Student: Which surface of the target does this nanobody cover? The target is ribosomal protein S18-alanine N-acetyltransferase from Actinomycetes, possibly just one domain of it.

Target sequence: MRTAADRPAGVGSRAVVRPMRWQDLAQVTALEERLYPDSAWSPAMWWGELAARPRRHYLVVDLDPDSPRPVVAGYAGLTLAGHTADVMTIGVDPAQRGLGRGGELLSALHEHARGRGAREMLLEVRADNRAALALYAAHGYRTVSVRRGYYQPAGVDAIVQRHELSGGPALTGD

Starting nanobody: QVQLVETGGGLVQPGGSLRLSCTASGFTFGFSRMTWYRQAPGKQRELVAVISRRGGGTNYTDSVRGRFTISRDNTKNMVYLQMNSLKPEDTAVYYCNVEYNDSWGQGTQVTVSS

Here is the predicted structure of the unmutated complex.
């Protein structure tokens, strides 16, 4: 059995974002259980999401793309409805926090949505999720609605945000 | 192809309770937002309650707030509507739907009458 010490120099030196595959599901579900212990999806539920292409599109962050054994450090997905895309989830391994993985996933979702003709991306986030709000602000999301007291029992607001996909960097004269 | 199945309706006295259930044939709700609607005779279909993708967020139309509770159990692929303190005005066919789906199930009839 080969260990990390046996690999050639440079193997696993660059992470990639790529389409989620059925082979990723063991690692995705393990990460899902850590991130959402009370509401994690089973492998069968994830299979359903993979089968719902092209309306559903899921990605993973693979930390070791040159290895025959992938290392999944995050996942994200969207749904498409006409010219609107909606972020279904973004999950990043806590050990990979602060390394830009959420931004890499979000950018890849945007590129996929643009390629499919979407003009906007929507999402819904807890008002107390400072890390997610900072990520979305850095990617040009703006608040379009607040659902007060949406998340129970704590009574936390949901922030509905929108990002325009129809151009490059903000082309605003507003 | 999403085929929504609503159950749990019936005839009940004012002040009574019913619990409606929603599932789908060949589809897992998973991360999808779910909504209950109702349609009274001669009226347009109206939103009743919505539940967030993972179940932590809910909202209600004003006429049912405090009386109805939407919930979900993703392990059972089920969404529920607990209806308490029912009034004659709640009489309608109740439908569930998944976000971004244009197809409707048969619904389940709720009749509140003495």
């Amino acid at each position: 059995m080969r260990t990390a010490a046996d690999r050639p120099a440079g193997v696993g030196s660059r992470a990639v974002v790529r389409p989620m595959r059925w082979q990723d599901l063991a690692q995705v579900t393990a990460l899902e259980e850590r991130l959402y212990p009370d509401s994690a999806w089973s492998p069968a539920m994830w299979w359903g999401e993979l089968a719902a292409r092209p309306r559903r599109h899921y990605l993973v962050v693979d930390l070791d793309p040159d290895s025959p054994r992938p290392v999944v450090a995050g996942y994200a997905g969207l749904t498409l409805a006409g010219h609107t895309a909606d972020v279904m989830t973004i999950g990043v391994d806590p050990a990979q926090r602060g390394l830009g993985r959420g931004g890499e996933l979000l950018s890849a979702l945007h590129e996929h949505a643009r390629g499919r003709g979407a003009r906007e991306m929507l999402l819904e986030v807890r008002a107390d999720n400072r890390a997610a709000l900072a990520l979305y602000a850095a990617h040009g999301y703006r608040t379009v609605s607040v659902r007060r007291g949406y998340y129970q029992p704590a009574g936390v607001d949901a922030i509905v945000q929108r990002h325009e996909l129809s151009g490059g960097p903000a082309l605003t004269g507003d | 192809q999403v085929q929504l199945v609503e159950t749990g309706g019936g005839l009940v006295q004012p002040g009574g309770s019913l619990r409606l259930s929603c599932t789908a044939s060949g589809f897992t709700f998973g991360f999808s937002r779910m909504t209950w609607y109702r349609q009274a005779p001669g009226k347009q279909r109206e939103l009743v309650a919505v539940i967030s993708r993972r179940g932590g967020g809910t909202n209600y139309t004003d006429s049912v707030r405090g009386r109805f509770t939407i919930s979900r159990d993703n392990t059972k692929n089920m969404v529920y509507l607990q209806m308490n303190s029912l009034k004659p005005e709640d009489t309608a066919v109740y439908y569930c739907n998944v976000e971004y789906n244009d197809s409707w199930g048969q619904g389940t009839q709720v009749t509140v009458s003495s």

Tutor: It covers strands bearing the target's Asp86 and Glu124, helical positions Glu32 and Met45, and loops carrying Trp41 and Tyr150. Numbering is sequential along each chain, without an antibody scheme. All structures and outcomes here come from computation, not measurement. Each mutant is compared with the parent, the best design so far.

Student: What do p.Thr28Phe and p.Ser32His do together in CDR1?

Tutor: Predicted binding is much weaker. In the parent, Thr28 rests against target Met45 and Ser32 hydrogen-bonds to target Arg56. Two larger rings may crowd this patch, but the mutant's placement is uncertain and neither replacement is isolated.

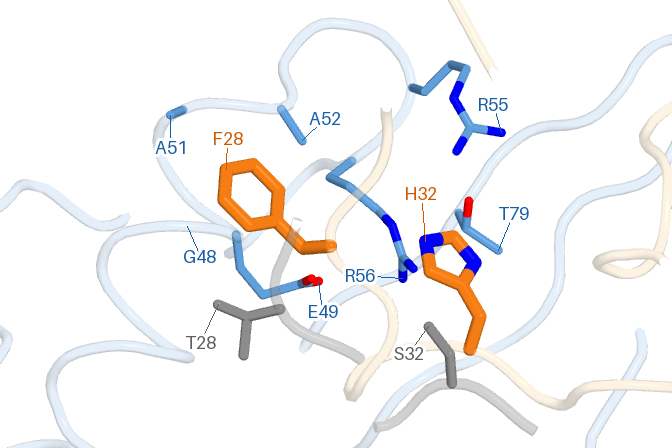
Replacements p.Thr28Phe and p.Ser32His near target Glu49 and Arg56, with old side chains gray, new ones orange and target residues blue. The close-ups each come from a single predicted structure, whose polar contacts are dashed; the description keeps to bonds found in a majority of the models.

Student: And p.Thr28Ser with p.Arg54Tyr?

Tutor: The pair brings a large predicted loss. CDR2's Arg54 forms a salt bridge with target Glu32, touches Tyr36 and hydrogen-bonds to the Ser39 backbone. Tyrosine cannot supply that charge, though trimming Thr28 beside target Met45 may also matter.

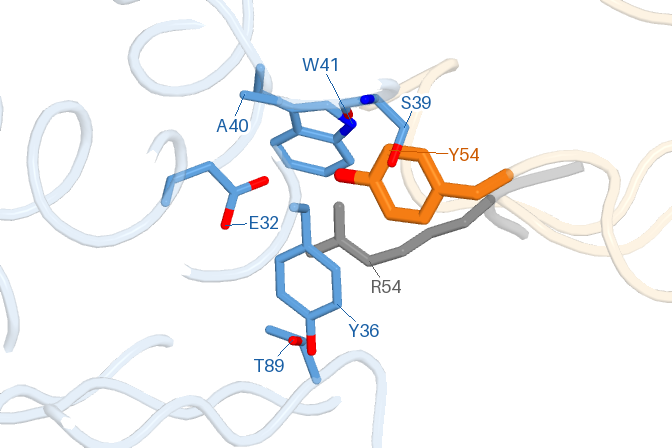
Replacement p.Arg54Tyr, overlaid on the parent's pose, near target Glu32 and Tyr36.

Student: How about p.Tyr100Gln in CDR3?

Tutor: It is predicted to diminish binding. Tyr100 lies against target Thr79, Ala81 and Asp86, hydrogen-bonding to the last. Glutamine can hydrogen-bond too, but probably misses the ring's broad contact; no reliable arrangement emerges.

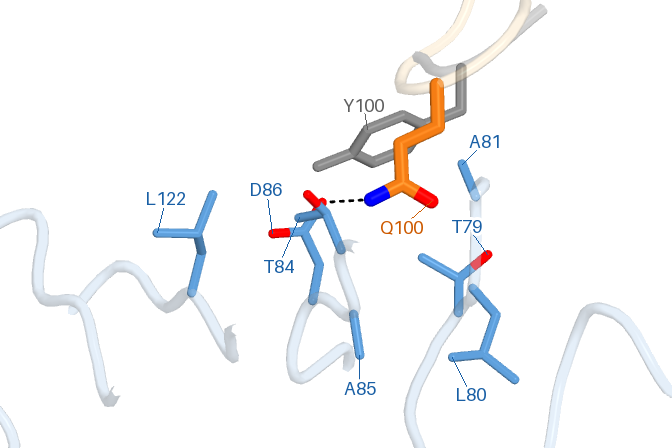
Replacement p.Tyr100Gln near target Thr79, Ala81 and Asp86.

Student: What happens with p.Gly56Arg in CDR2?

Tutor: It is predicted to boost binding and enters the parent. The backbone hydrogen bond to target Gln152 remains, and the new side chain meets Ser39, perhaps outweighing the like charge of nearby target Arg126. Elsewhere, binder Thr28 and Gly30 gain hydrogen bonds to target Glu49 and Trp41 respectively, while Tyr100 leaves target Thr79.

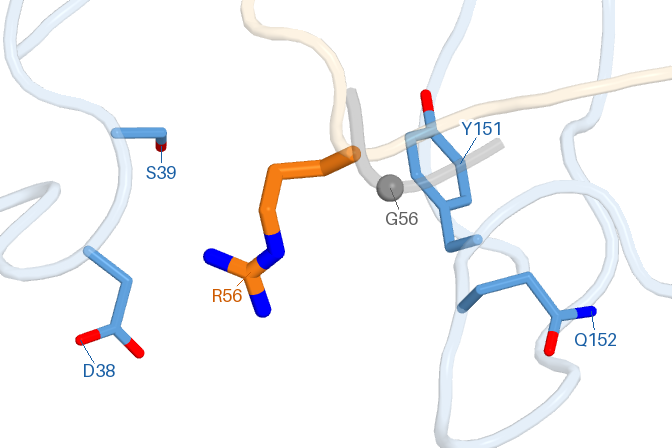
Replacement p.Gly56Arg near target Ser39 and Gln152.

Student: What of p.Arg33His with p.Gly57Asp?

Tutor: They are predicted to destabilize the complex greatly. CDR1's Arg33 forms salt bridges with target Asp86 and Glu124, which a shorter, mostly neutral histidine is unlikely to keep. Aspartate also adds bulk and charge where CDR2's Gly57 grazes target Tyr150 and Tyr151, so either could be responsible.

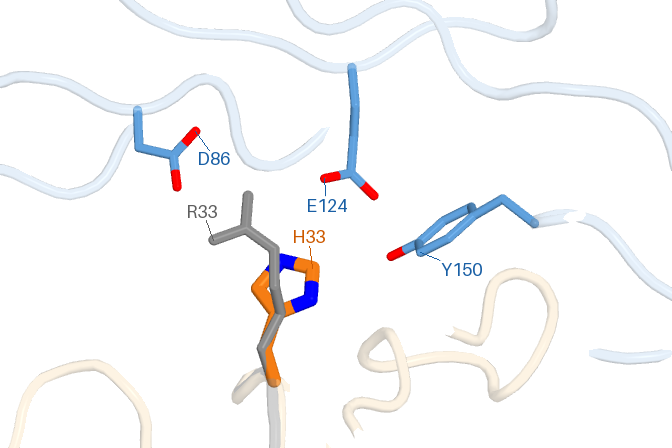
Replacement p.Arg33His, overlaid on the parent's pose, near target Asp86 and Glu124.

Student: And p.Arg33Tyr with p.Tyr100Phe?

Tutor: Binding is predicted to fall sharply. The binder gives up both Arg33's charge and the Tyr100 hydroxyl, plausibly losing two links to target Asp86 at once. Their shares cannot be separated.

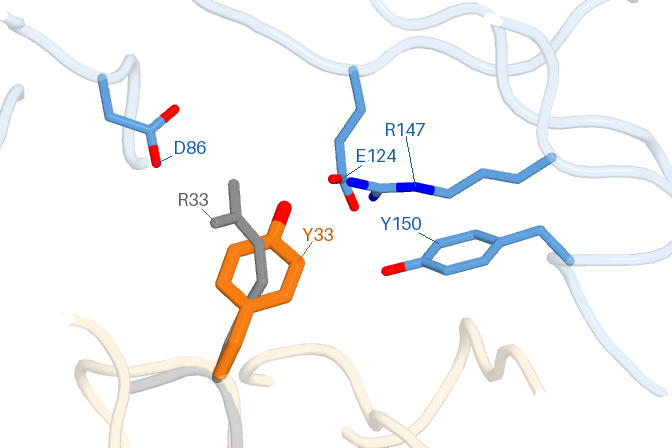
Replacement p.Arg33Tyr, overlaid on the parent's pose, near target Asp86, Glu124 and Arg147.

Student: How do p.Arg56Tyr and p.Thr58Leu fare?

Tutor: They are predicted to be very damaging. These CDR2 positions make backbone hydrogen bonds to target Gln152 and Tyr150 respectively. New side chains might disturb that alignment, but the mutant has no dependable pose to show it.

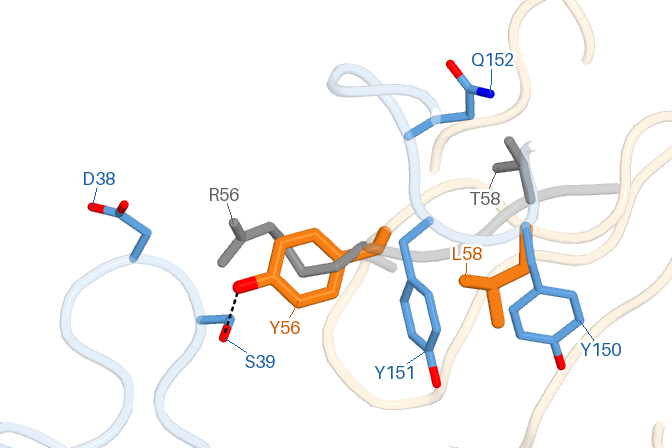
Replacements p.Arg56Tyr and p.Thr58Leu near target Ser39, Tyr150 and Gln152.

Student: What does p.Ser32Gly do?

Tutor: It gives a predicted gain and is carried forward. Serine in this parent only brushes target Arg56, as does glycine. Binder Tyr100 regains target Thr79, while Thr28 loses target Glu49. The contacts offer no clear explanation.

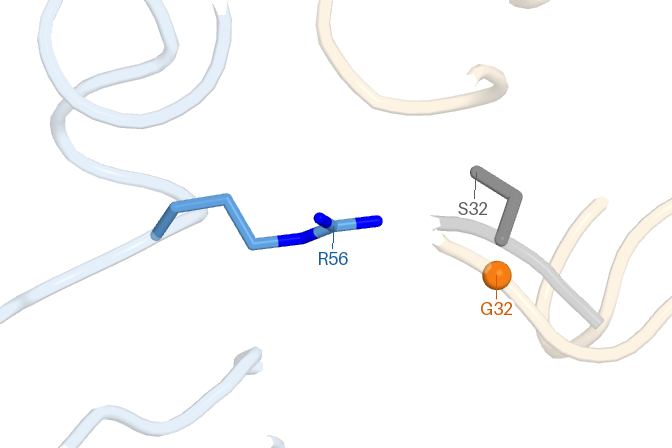
Replacement p.Ser32Gly beside target Arg56.

Student: And p.Arg56Gly in the binder?

Tutor: Predicted binding is weaker. The backbone bond to target Gln152 survives, but the Ser39 contact disappears, suggesting that the arginine side chain itself contributes.

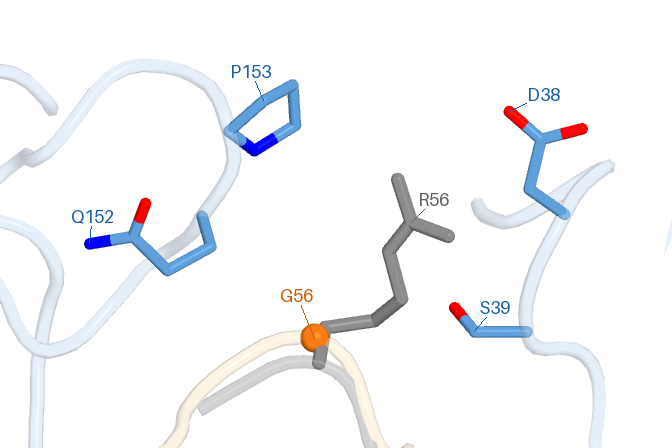
Replacement p.Arg56Gly near target Ser39 and Gln152.

Student: What about p.Tyr100Lys?

Tutor: The predicted loss is large. Tyrosine here touches target Thr79, Ala81, Thr84 and Asp86, whereas lysine holds no lasting contact. A positive charge near Asp86 apparently cannot substitute for the ring and its hydrogen bond.

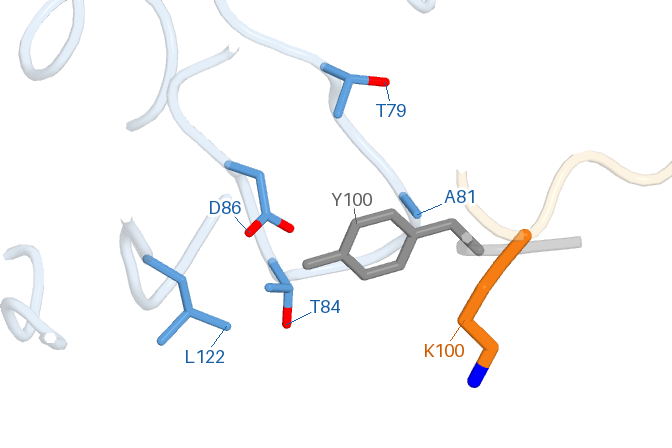
Replacement p.Tyr100Lys near target Ala81, Thr84 and Asp86.

Student: How about p.Ile51Thr with p.Arg54Tyr?

Tutor: Together they are predicted to diminish binding severely. CDR2's Ile51 hardly reaches target Tyr150, while Arg54 now pairs with target Glu32, lies against Tyr36 and Trp41, and hydrogen-bonds to Thr89. Losing arginine is the likelier cause, though threonine could unsettle the nanobody's fold.

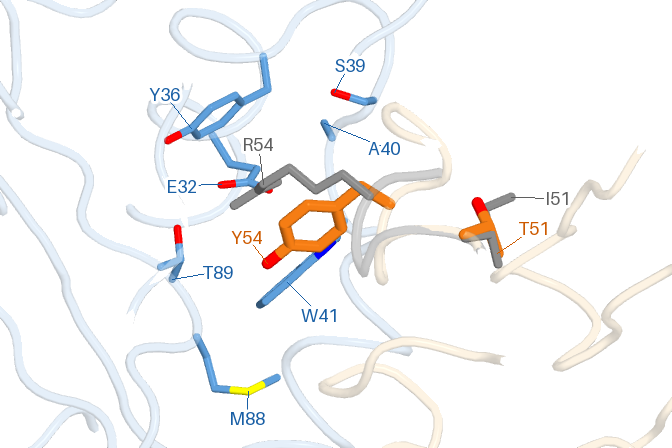
Replacements p.Arg54Tyr and p.Ile51Thr, overlaid on the parent's pose, with target Glu32, Trp41 and Thr89.

Student: What does p.Arg54Val do alone?

Tutor: It is predicted to destabilize the complex markedly. Short, nonpolar valine can reproduce neither the salt bridge to target Glu32 nor the hydrogen bond to Thr89, so this site seems to need reach and charge.

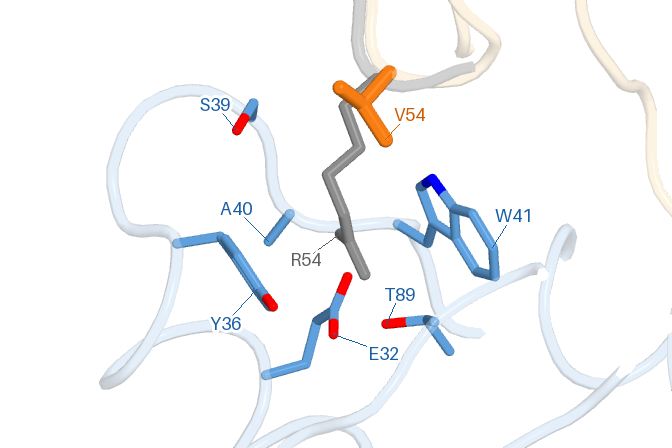
Replacement p.Arg54Val, overlaid on the parent's pose, near target Glu32 and Thr89.

Student: And p.Phe31Arg with p.Val50Leu?

Tutor: They are predicted to be advantageous, and both join the parent. In CDR1, arginine keeps phenylalanine's contacts with target Trp41, Met45 and Glu49 but drops Gly48; its charge may suit Glu49. In CDR2, the longer leucine settles against target Tyr150, which valine only skims. Binder Thr28 also gains target Ala52, while framework Asn74 leaves target Met45. Neither replacement can take sole credit.

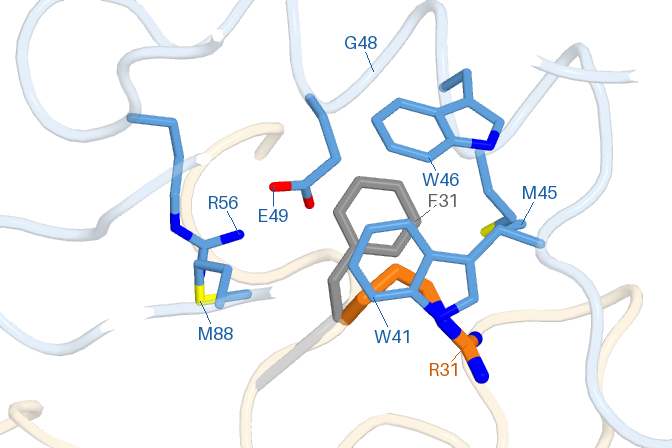
Replacement p.Phe31Arg near target Trp41, Met45 and Glu49.

Student: What happens with p.Gly57Ala?

Tutor: Predicted binding is far weaker. Glycine's slight contact with target Tyr150 and Tyr151 doesn't explain that. Since the aspartate mutant also suffers, the loop may need glycine's small size or backbone freedom.

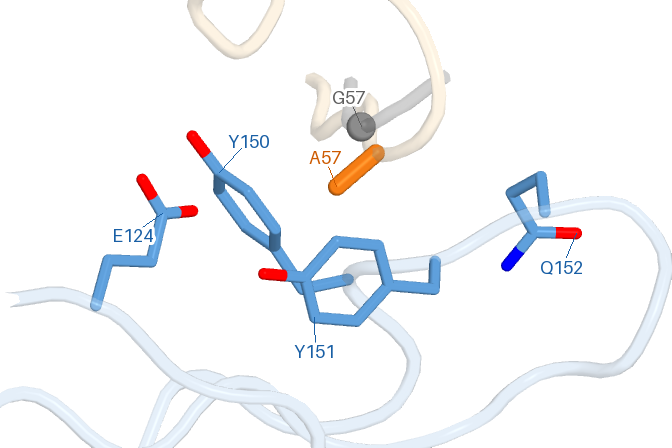
Replacement p.Gly57Ala near target Tyr150 and Tyr151.

Student: How does p.Arg33Phe fare?

Tutor: It produces a steep predicted loss. Phenylalanine avoids arginine's like-charge encounter with target Arg147 but cannot form the salt bridges to Asp86 and Glu124. Those appear to matter more, consistent with the histidine and tyrosine mutants.

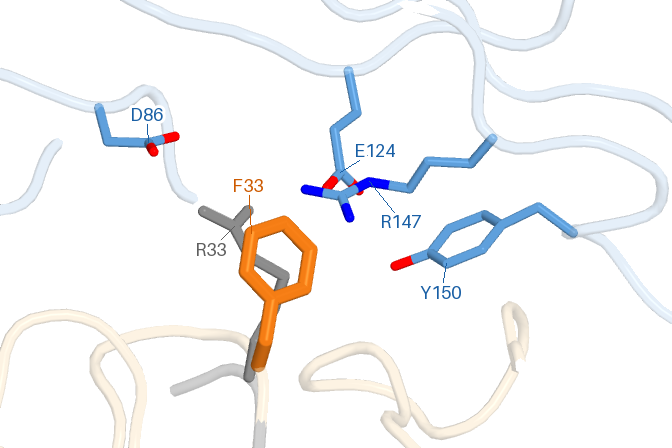
Replacement p.Arg33Phe, overlaid on the parent's pose, near target Asp86, Glu124 and Arg147.

Student: And p.Arg54Val on the current parent?

Tutor: Again it is predicted to be highly damaging. Arg54 still engages target Glu32, Tyr36, Trp41 and Thr89, and the replacements at binder positions 31 and 50 do not appear to compensate for its removal.

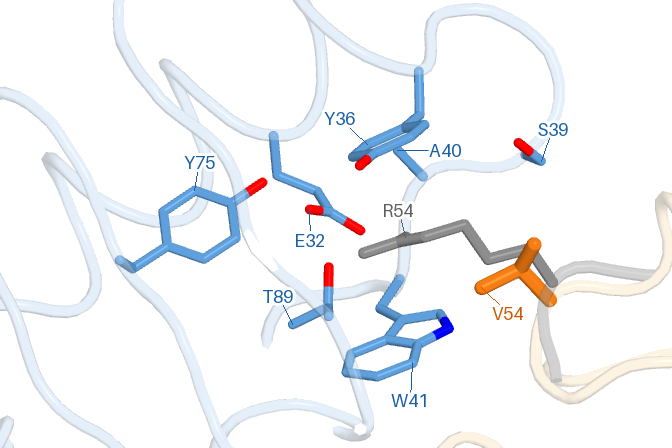
Replacement p.Arg54Val, overlaid on the parent's pose, near target Glu32, Tyr36 and Trp41.

Student: What about p.Glu99Trp in CDR3?

Tutor: It is predicted to diminish binding greatly, although it removes a negative charge close to target Asp86. Tryptophan may be too bulky, or glutamate may help position the binder's arginines; the contacts don't settle it.

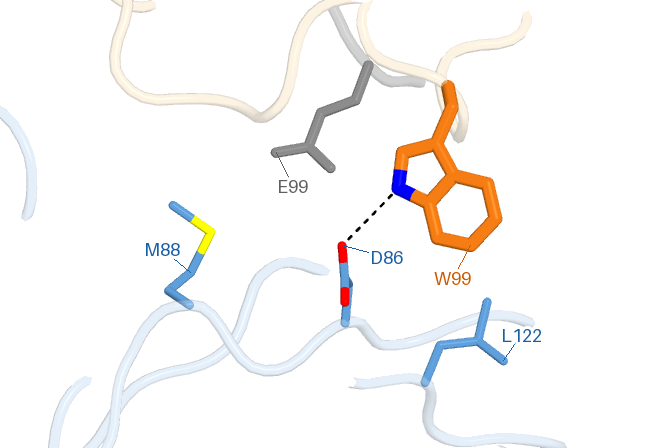
Replacement p.Glu99Trp near target Asp86, Met88 and Leu122.

Student: And p.Arg54Gln with p.Asn59Thr?

Tutor: That is a large predicted loss. Glutamine is polar but lacks Arg54's charge for target Glu32. CDR2's Asn59 touches target Tyr150 and hydrogen-bonds to the Arg148 backbone, which threonine may not reach. Either replacement could contribute.

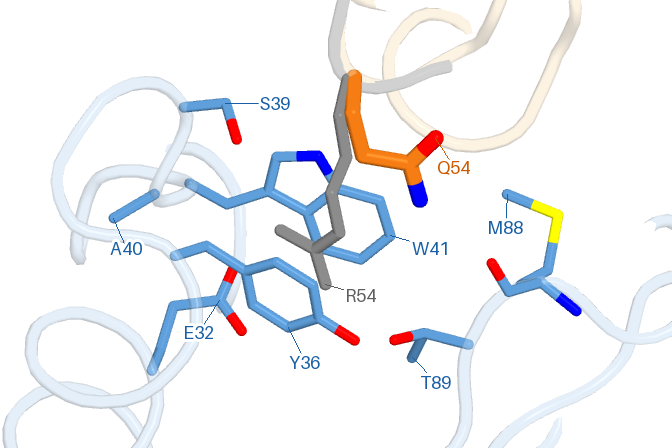
Replacement p.Arg54Gln, overlaid on the parent's pose, near target Glu32 and Thr89.

Student: Which design is best overall?

Tutor: The one carrying p.Phe31Arg, p.Ser32Gly, p.Val50Leu and p.Gly56Arg. Its predicted binding is far stronger than the starting design's, and its interface is confidently modelled.

Its sequence: QVQLVETGGGLVQPGGSLRLSCTASGFTFGRGRMTWYRQAPGKQRELVALISRRGRGTNYTDSVRGRFTISRDNTKNMVYLQMNSLKPEDTAVYYCNVEYNDSWGQGTQVTVSS

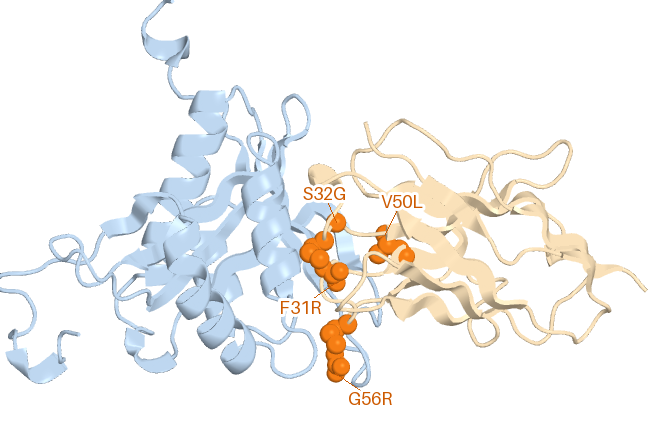
The final complex, with the target pale blue, the binder pale orange and side chains that differ from the start as orange spheres.

Student: So what does this target want from a binder?

Tutor: The predictions favor long, positive side chains facing its acids: binder Arg33 for target Asp86 and Glu124, and Arg54 for target Glu32. Binder Arg53 also pairs with target Asp86, though no mutant tests it. Position 100 suits tyrosine, with a ring to cover target Thr79, Ala81 and Thr84 and a hydroxyl for Asp86.

Around these, they favor CDR2 backbone bonds to target Tyr150 and Gln152, binder Arg56 against target Ser39, glycine at binder positions 32 and 57, and Arg31 together with Leu50. They argue against neutral replacements at binder 33 or 54, glutamine or lysine at 100, any added bulk at 57, and tryptophan at 99.